# Side-chain replacements in a minibinder against an Lrp/AsnC family regulator

Target, a bacterial Lrp/AsnC family transcriptional regulator: MTDWATLMRKSIDEFDLKILSALQRLGRTTMSRLADTVGLSSSPCHARVQRLTKDGVLGAFRPEVNLDKLTYSLTVIVPLELKRHEARDFRAFEKILRITPEIVECYAVGGGFDYILKVVTKDVGSFQNLMDNLLENEVGIARYYSYIVTKPIKKFTGFPLEELFSSRDEEQDESA

Starting binder, 64 residues: SMLKFYIKNAESQIQYSEDQIKQLKEFEKKNGKSKDTERQIKFWEGILEFQKRQKKLSEKELAQ

Computed backbone of the complex, before any changes:
């Protein structure tokens, strides 16, 4: 887990936040357009983008693929519990998941399950086969549930940087 | 407790899938069958069958 206090203490100012927020919204854009958007000239904007990239704050640019416009697919949210809870058991499971492309996201969690998976397959038959193979490969799954996503309501479009770095007192949260 | 919640989810998914199939079949009555509508119906019929089985298995487990 990244140390937020260390990151905030060292490097991010108002213009850096504006740049990051704008890039999340615009995606691929010219330096001129980005600079205009955040109220900088092109040279200082470019320098900040280079620093944010060098520092690892600004990651790789990846295109968004709208899968629902391309094909029919099944997304399943899978809460999952392992039989055993030794460090080696977690490592063994995580090794398998890293090489399983249908498992597109995985979070270690507490509160009765060890992991929550997001699985994308072409249909239910493919999903069943995937889970059966995981069970057979001695990865130590004790139990899982399959929550099929019927309707994606809100997709990830970026982190709420302004909210994460703001003071609510400054804005007078009258709409809450 | 988790089984009861899972059964309730399966029931909701059964209803949703049935509604999708019904709407697609009504569309076909008005506009004719197509490869696309046949694929969509088969996709939802797969989900419906899966959820009916999940409900049945979970109800048996709950009764134990």
């Amino acid at each position: 887990m990244t140390d937020w206090a260390t990151l905030m203490r060292k490097s991010i100012d108002e213009f850096d936040l504006k740049i990051l927020s704008a890039l999340q919204r615009l995606g691929r854009t010219t330096m001129s357009r980005l600079a205009d958007t955040v109220g900088l000239s092109s040279s200082p904007c470019h320098a900040r983008v280079q620093r944010l990239t060098k520092d690892g704050v600004l990651g790789a640019f990846r295109p968004e693929v709208n899968l629902d416009k391309l094909t029919y697919s099944l997304t399943v949210i899978v809460p999952l519990e392992l039989k055993r809870h030794e460090a080696r058991d977690f490592r063994a499971f995580e090794k398998i998941l890293r090489i399983t492309p249908e498992i597109v996201e995985c979070y270690a969690v507490g509160g009765g399950f060890d992991y929550i998976l997001k699985v994308v397959t072409k249909d239910v038959g493919s999903f069943q086969n995937l889970m059966d193979n995981l069970l057979e490969n001695e990865v130590g799954i004790a139990r899982y549930y399959s929550y099929i996503v019927t309707k994606p309501i809100k997709k990830f479009t970026g982190f709420p940087l302004e909210e994460l770095f703001s003071s609510r007192d400054e804005e007078q949260d009258e709409s809450a | 407790s988790m089984l009861k919640f899972y059964i309730k989810n399966a029931e909701s998914q059964i209803q949703y899938s049935e509604d999708q199939i019904k709407q697609l079949k009504e569309f076909e009555k008005k506009n004719g069958k197509s490869k696309d509508t046949e694929r969509q119906i088969k996709f939802w019929e797969g989900i419906l069958e899966f959820q009916k089985r999940q409900k049945k298995l979970s109800e048996k487990e709950l009764a134990q």

The site on the target comprises a strand and loop running from R143 to T150, the nearby F113, a patch at Y72, S73 and L74, and a helix carrying V124, F127 and Q128. Binder helix 1 follows the target from Y145 to T150, while helix 2 reaches from target Y72 past V124 to R143.

All structures and changes in binding described here are computed predictions, not laboratory measurements. Each design is built on and compared with the parent, the best design up to that point. Replacements are always in the binder.

## Contacts along helices 1 and 2

Versus the parent, N9R+R39Q+Q40L+I47E is predicted to bind far worse. The design has no reliable placement on the target, so its new contacts are unknown. Q40L removes a side chain that hydrogen-bonds to target Y72, and I47E puts a charge where isoleucine meets the hydrophobic target L74. Either could contribute.

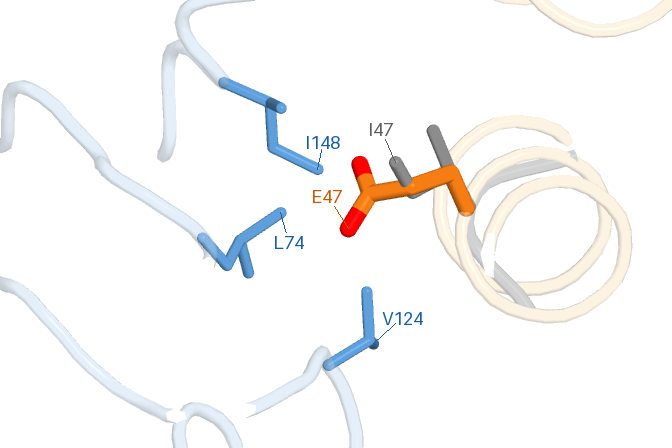
I47E overlaid on the parent's pose, with the old side chain gray, the new one orange, and target L74, V124 and I148 blue. Dashes in these pictures mark polar contacts in a single prediction; the text follows the consensus of the predictions, so the two can differ.

Within the binder, M2P leaves predicted affinity about the same. Methionine contacts target F113 and Y145, whereas proline keeps only Y145, suggesting that the F113 contact is dispensable. Proline is often tolerated in the first turn of a helix. The parent is retained.

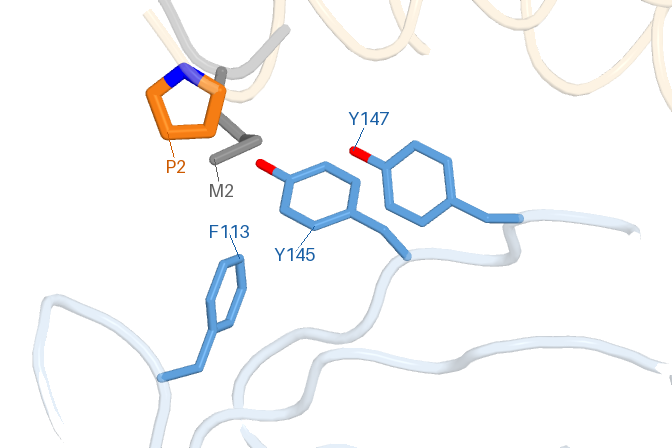
M2P beside target F113, Y145 and Y147.

The computed effect of L3M+Y6L+Q51A is to weaken binding greatly, and no dependable complex emerges. Binder L3 and Q51 only graze the target, but Y6 lies against target Y145, S146 and Y147 and hydrogen-bonds to the S146 backbone. Leucine lacks both ring and hydroxyl, making Y6L the likeliest cause, although it is not isolated.

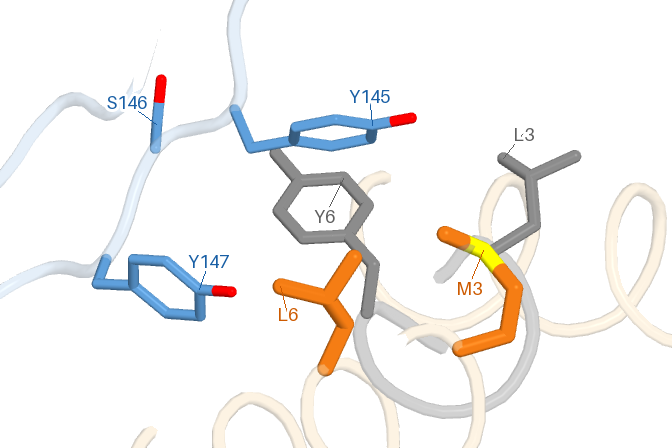
Y6L and L3M with target Y145, S146 and Y147.

In the presence of Y6T+F43L+I47V+F50N, modelled binding appears greatly diminished, and the binder's position is uncertain. Every replacement shrinks an interface side chain, including F50, which spans target V124, Q128, S146 and I148 in the parent. A broad loss of hydrophobic packing is a plausible explanation.

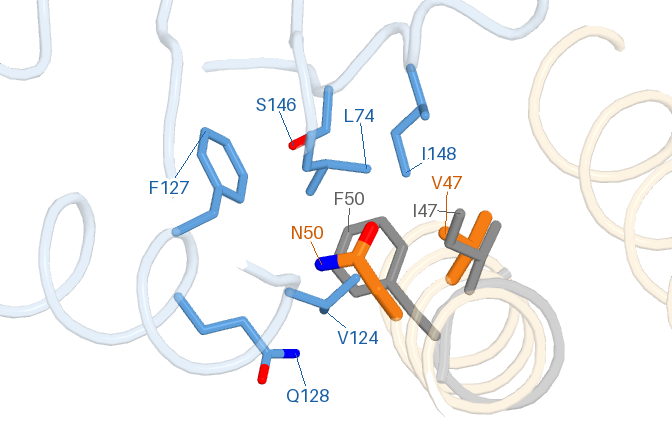
F50N and I47V with target L74, V124, F127, Q128, S146 and I148.

Compared with the parent, Y6E+Q13I+F43I is expected to bind far worse. No trustworthy pose is available to explain why. The design gives up the rings that meet target Y145 to Y147 and S73, along with the glutamine that hydrogen-bonds to the target I148 backbone. The starting binder remains the parent.

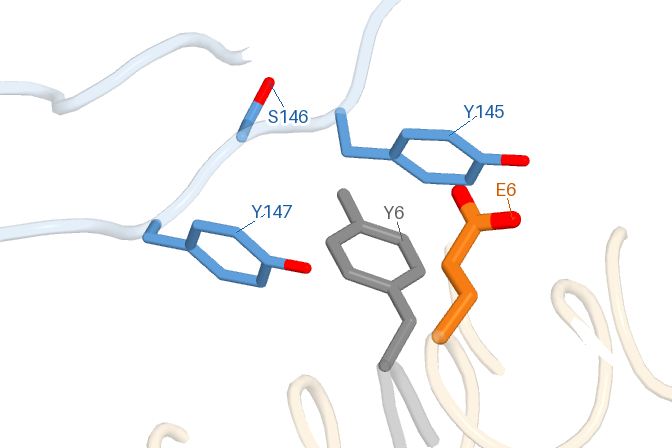
Y6E beside target Y145, S146 and Y147.

## The surfaces around target I148, Y72 and V124

Q13M increases the binder's predicted affinity for the target. Glutamine's hydrogen bond to the target I148 backbone gives way to methionine packing against I148 and T150. A flexible nonpolar chain may gain more here than an amide, which must shed water to form its bond. This design becomes the parent.

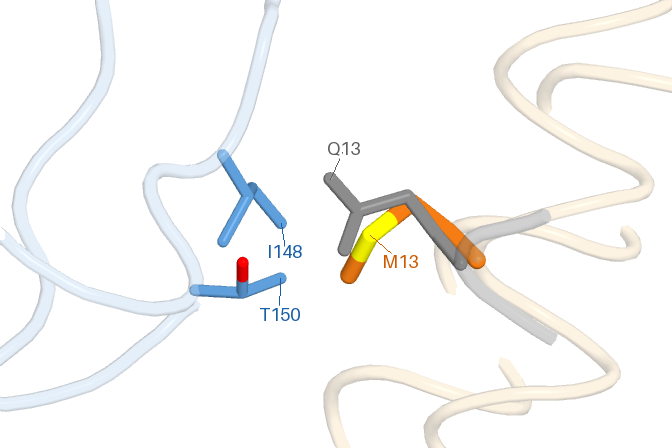
Q13M with target I148 and T150.

What D36Y does to predicted binding is weaken it. Tyrosine rests against target Y72 but loses the hydrogen bond that aspartate makes to it, and binder F43 loses contact with target D123. The added ring apparently does not compensate, and D36 stays.

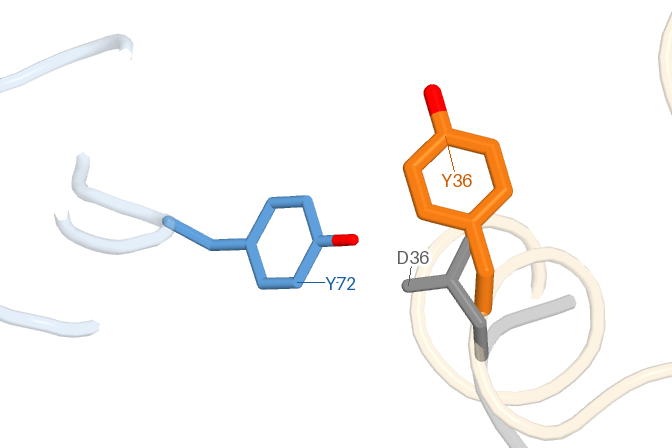
D36Y next to target Y72.

With L3F+F50W+E61K, computed binding appears diminished. W50 keeps the packing against target V124, S146 and I148, reaches F127 and hydrogen-bonds to Q128, while F3 only brushes target Y145. E61K breaks the salt bridge to target R143 and leaves no lasting contact there. That loss may outweigh anything the larger ring adds, but the effects are not separated.

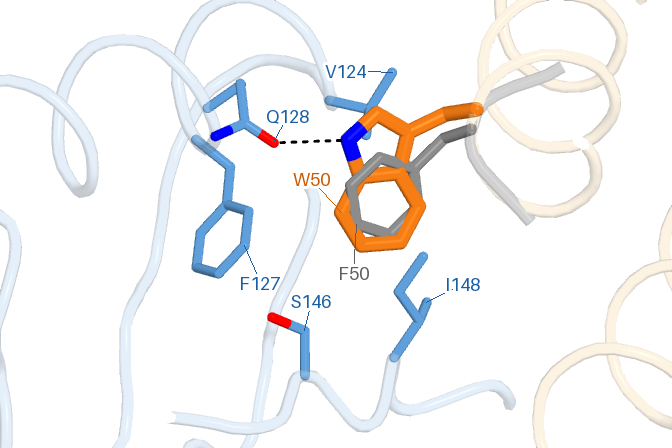
F50W among target V124, F127, Q128, S146 and I148.

## The middle of the interface and its flanks

Relative to the parent, M13R+Y16I+F43L is predicted to bind far worse, with no well-defined complex. Arginine brings a charge to the position where methionine covers target I148 and T150. The other replacements remove the Y16 ring from target T150 and the F43 ring from target S73, L74 and D123. Any of these could disrupt packing.

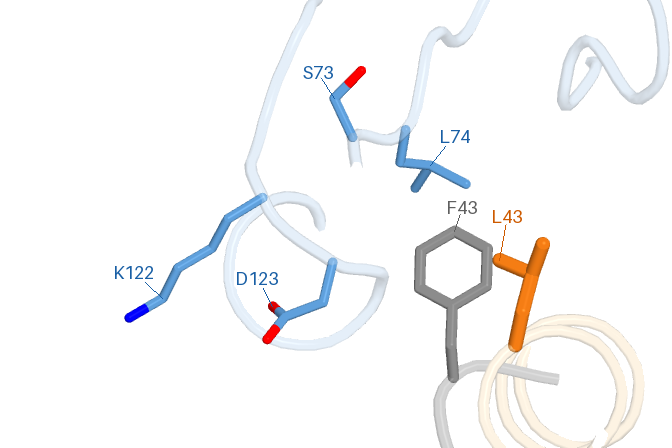
F43L with target S73, L74, K122 and D123.

The M2Y+Y6M+Y16N+Q40F combination sharply decreases the binder's expected affinity. Its bound geometry is unresolved, but M6 and F40 cannot reproduce the parent's side-chain hydrogen bonds to target S146 and Y72. N16 also offers less surface to target T150, so several losses may add up.

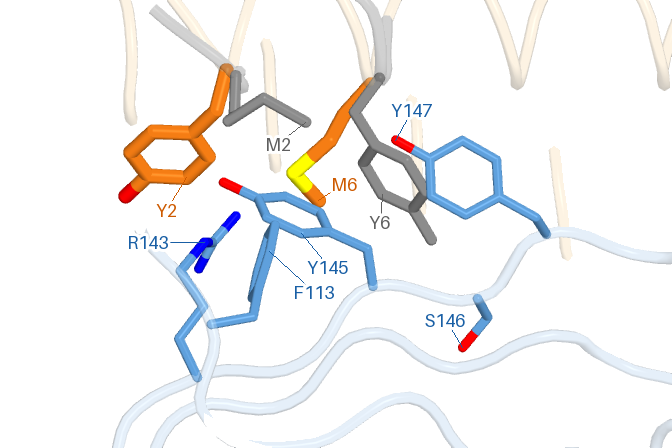
M2Y and Y6M overlaid on the parent's pose, with target F113, R143, Y145, S146 and Y147.

The modelled effect of M13R+F43Y+I47Y+E61Q is to weaken binding severely, leaving no credible placement. Position 13 again becomes charged, and the salt bridge to target R143 loses its acidic partner. The tyrosines may also be too bulky or polar for the surface around target L74.

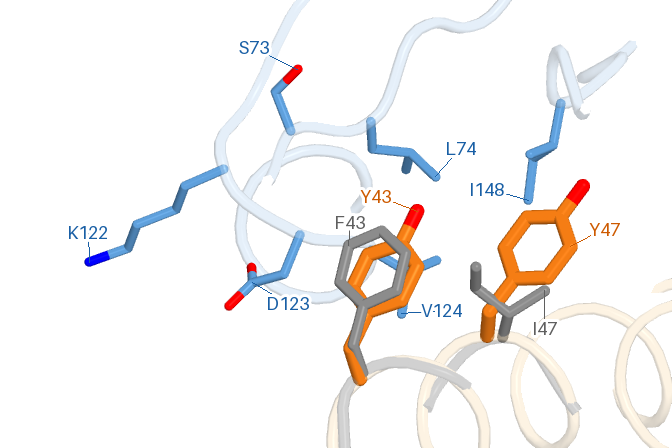
F43Y and I47Y overlaid on the parent's pose, with target S73, L74, K122, D123, V124 and I148.

In the presence of M2I, predicted binding appears essentially unaffected. Isoleucine contacts target F113 and Y145 as methionine does, consistent with one nonpolar side chain standing in for another. It is not carried forward.

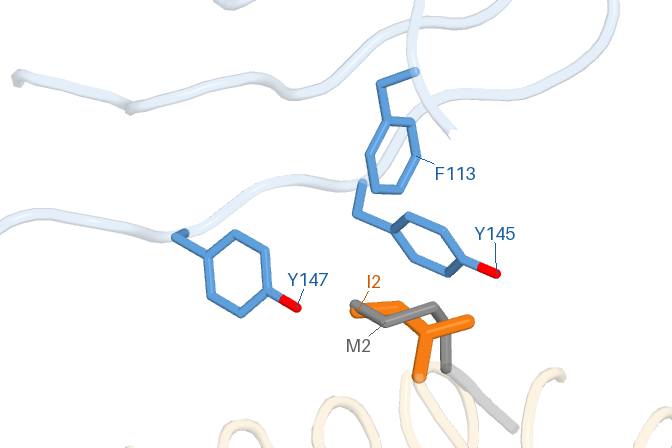
M2I beside target F113, Y145 and Y147.

Versus the parent, D36E+R39L+F43P+I47M is computed to bind far worse, and its contacts cannot be assigned. Proline at position 43 removes the ring facing target S73, L74 and D123 and, in mid-helix, probably distorts helix 2. The accompanying replacements may contribute too.

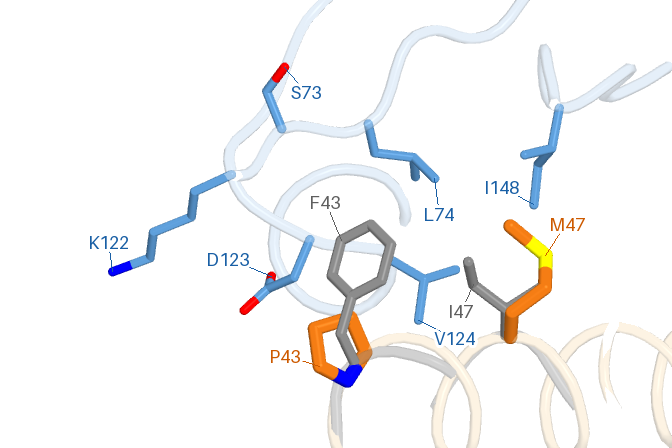
F43P and I47M overlaid on the parent's pose, with target S73, L74, K122, D123, V124 and I148.

## The interface edges and the face of helix 1

M2Y+R39V+G46A does not appreciably alter the binder's predicted affinity. Y2 keeps the contacts with target F113 and Y145 and adds a hydrogen bond to Y147. V39 still meets target Y72, and position 46 stays at the fringe of target V124. The contacts do not explain why the new bond brings no net gain. The parent still carries Q13M alone.

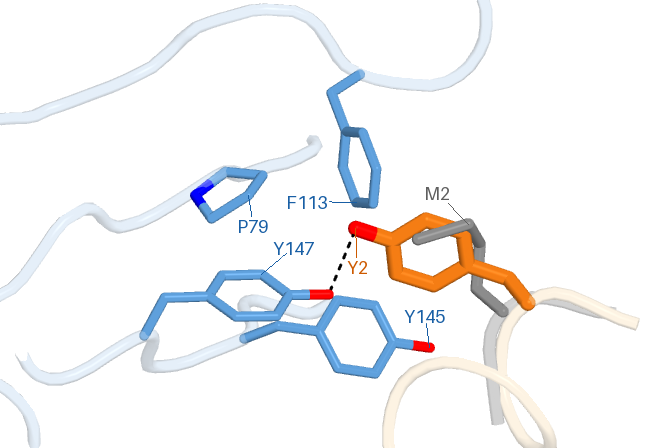
M2Y with target P79, F113, Y145 and Y147.

What M2P+R39Y+G46D does to modelled binding is strengthen it. P2 keeps only target Y145, Y39 takes over arginine's packing against target Y72, and D46 hardly reaches target V124. Elsewhere, binder D36 gains packing against target Y72, and binder I47 against target V124. Because M2P alone is neutral in the starting binder, the gain plausibly comes from a better seating of helix 2 through R39Y, G46D or both. All three replacements pass into the parent.

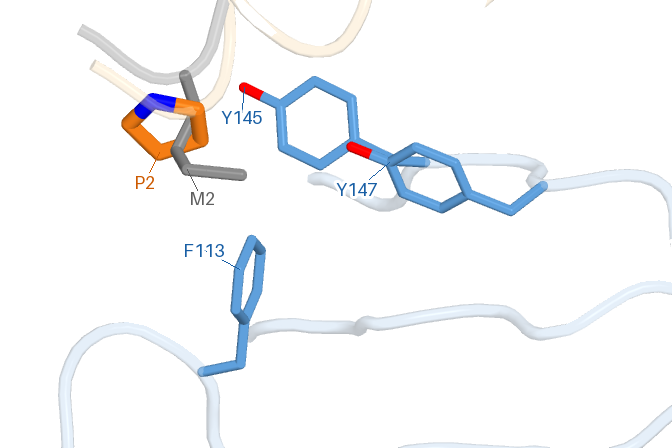
M2P near target F113, Y145 and Y147.

With L3W, predicted binding appears diminished. Leucine only skims target R143 and Y145, whereas tryptophan packs against Y145, but the salt bridge between binder E61 and target R143 disappears. The bulky ring may disturb that pairing, and L3 is kept.

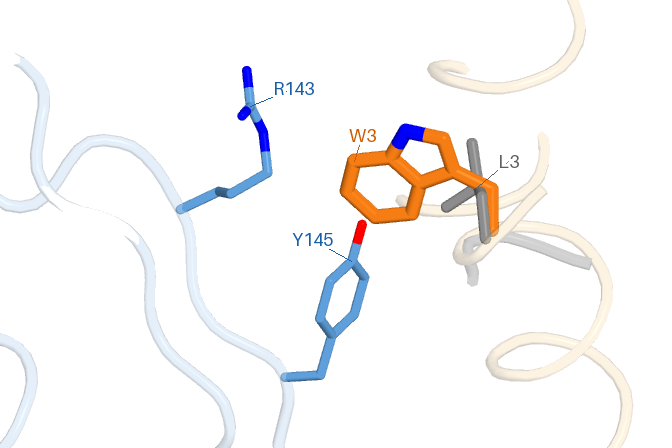
L3W beside target R143 and Y145.

Compared with the parent, F5A+N9H+S12F+Q51M is predicted to bind better. H9 retains asparagine's contact with target Y147, packs against I148 and hydrogen-bonds to its backbone. F12 reaches target T150, where serine has no stable contact, and M51 turns a marginal approach to target I148 into packing. F5 has no persistent contact in this parent, so alanine probably costs little. Fuller coverage of the target loop seems to outweigh the lost contact between binder I47 and target L74. All four replacements are carried forward, with none individually credited.

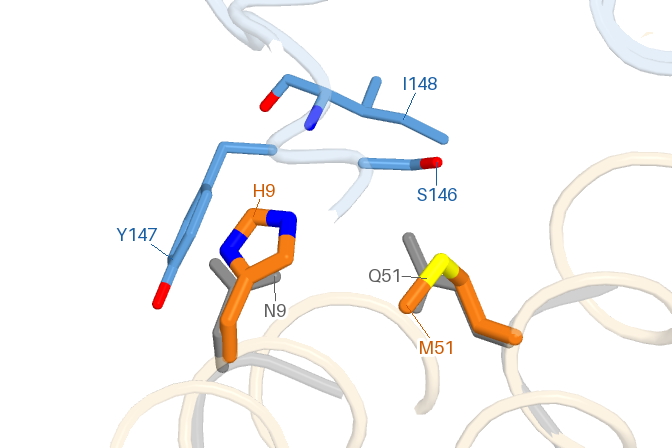
N9H and Q51M with target S146, Y147 and I148.

Within the binder, P2F+H9N+M13Q+L24Y greatly decreases computed affinity. F2 contacts target F113, Y145 and Y147, binder F50 gains target Q128, and Y24 makes no lasting contact. N9 and Q13 hydrogen-bond to the target backbone at S146 and I148, respectively, but give up packing against I148 and, for Q13, T150. Target Y72 also loses its packing with binder D36 and its hydrogen bond to binder Q40. These losses apparently dominate, and the parent stands.

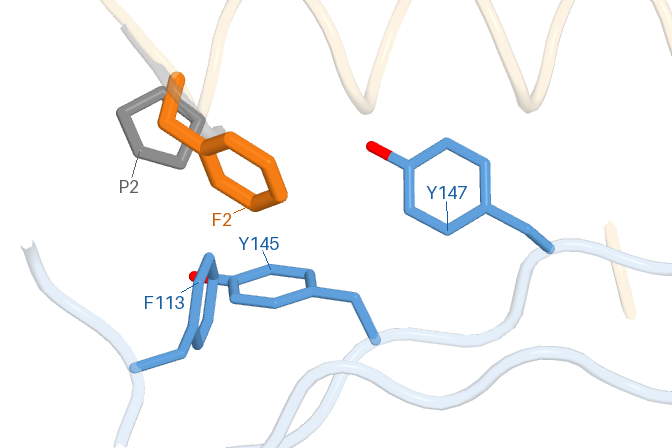
P2F beside target F113, Y145 and Y147.

## The interface as a whole

The best design carries M2P+F5A+N9H+S12F+Q13M+R39Y+G46D+Q51M. It is predicted to bind far better than the starting binder, and its interface is modelled with confidence.

Final sequence: SPLKAYIKHAEFMIQYSEDQIKQLKEFEKKNGKSKDTEYQIKFWEDILEFMKRQKKLSEKELAQ

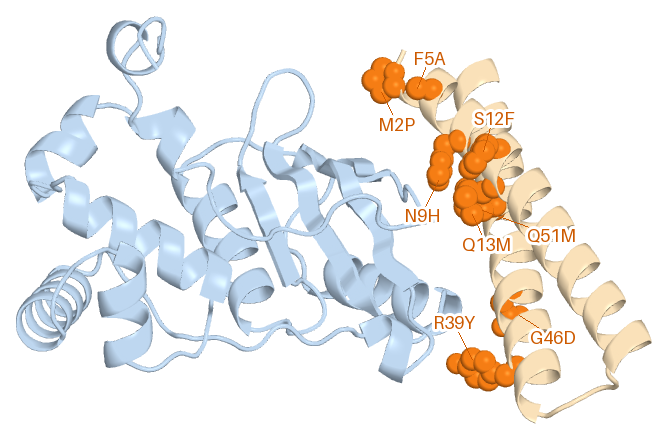
The final complex, with the target pale blue, the binder pale orange, and side chains that differ from the start as orange spheres.

The predictions favor nonpolar coverage of target I148 and T150. Methionine at binder position 13 is the only gain shown in isolation, while H9, F12 and M51 are supported as part of a group, with histidine supplying both packing and a backbone hydrogen bond. Binder Y16 completes this patch.

The predictions also favor keeping binder Y6 against target Y145 to Y147, F43 against target S73, L74 and D123, and the hydrophobic I47 and F50 against target V124. Every design without a reliable pose replaces Y6, F43 or I47, though always alongside other changes. Toward the ends of helix 2, the preferred arrangement surrounds target Y72 with hydrogen-bonding D36 and Q40 and aromatic Y39, and pairs acidic E61 with target R143. Binder position 2 tolerates varied side chains.

The predictions disfavor a bulky ring in place of D36 or L3 and, less certainly, charge at positions 13 or 47, loss of the central aromatic rings, and proline inside helix 2. They favor added packing that preserves the hydrogen bonds to target Y72 and the salt bridge to target R143.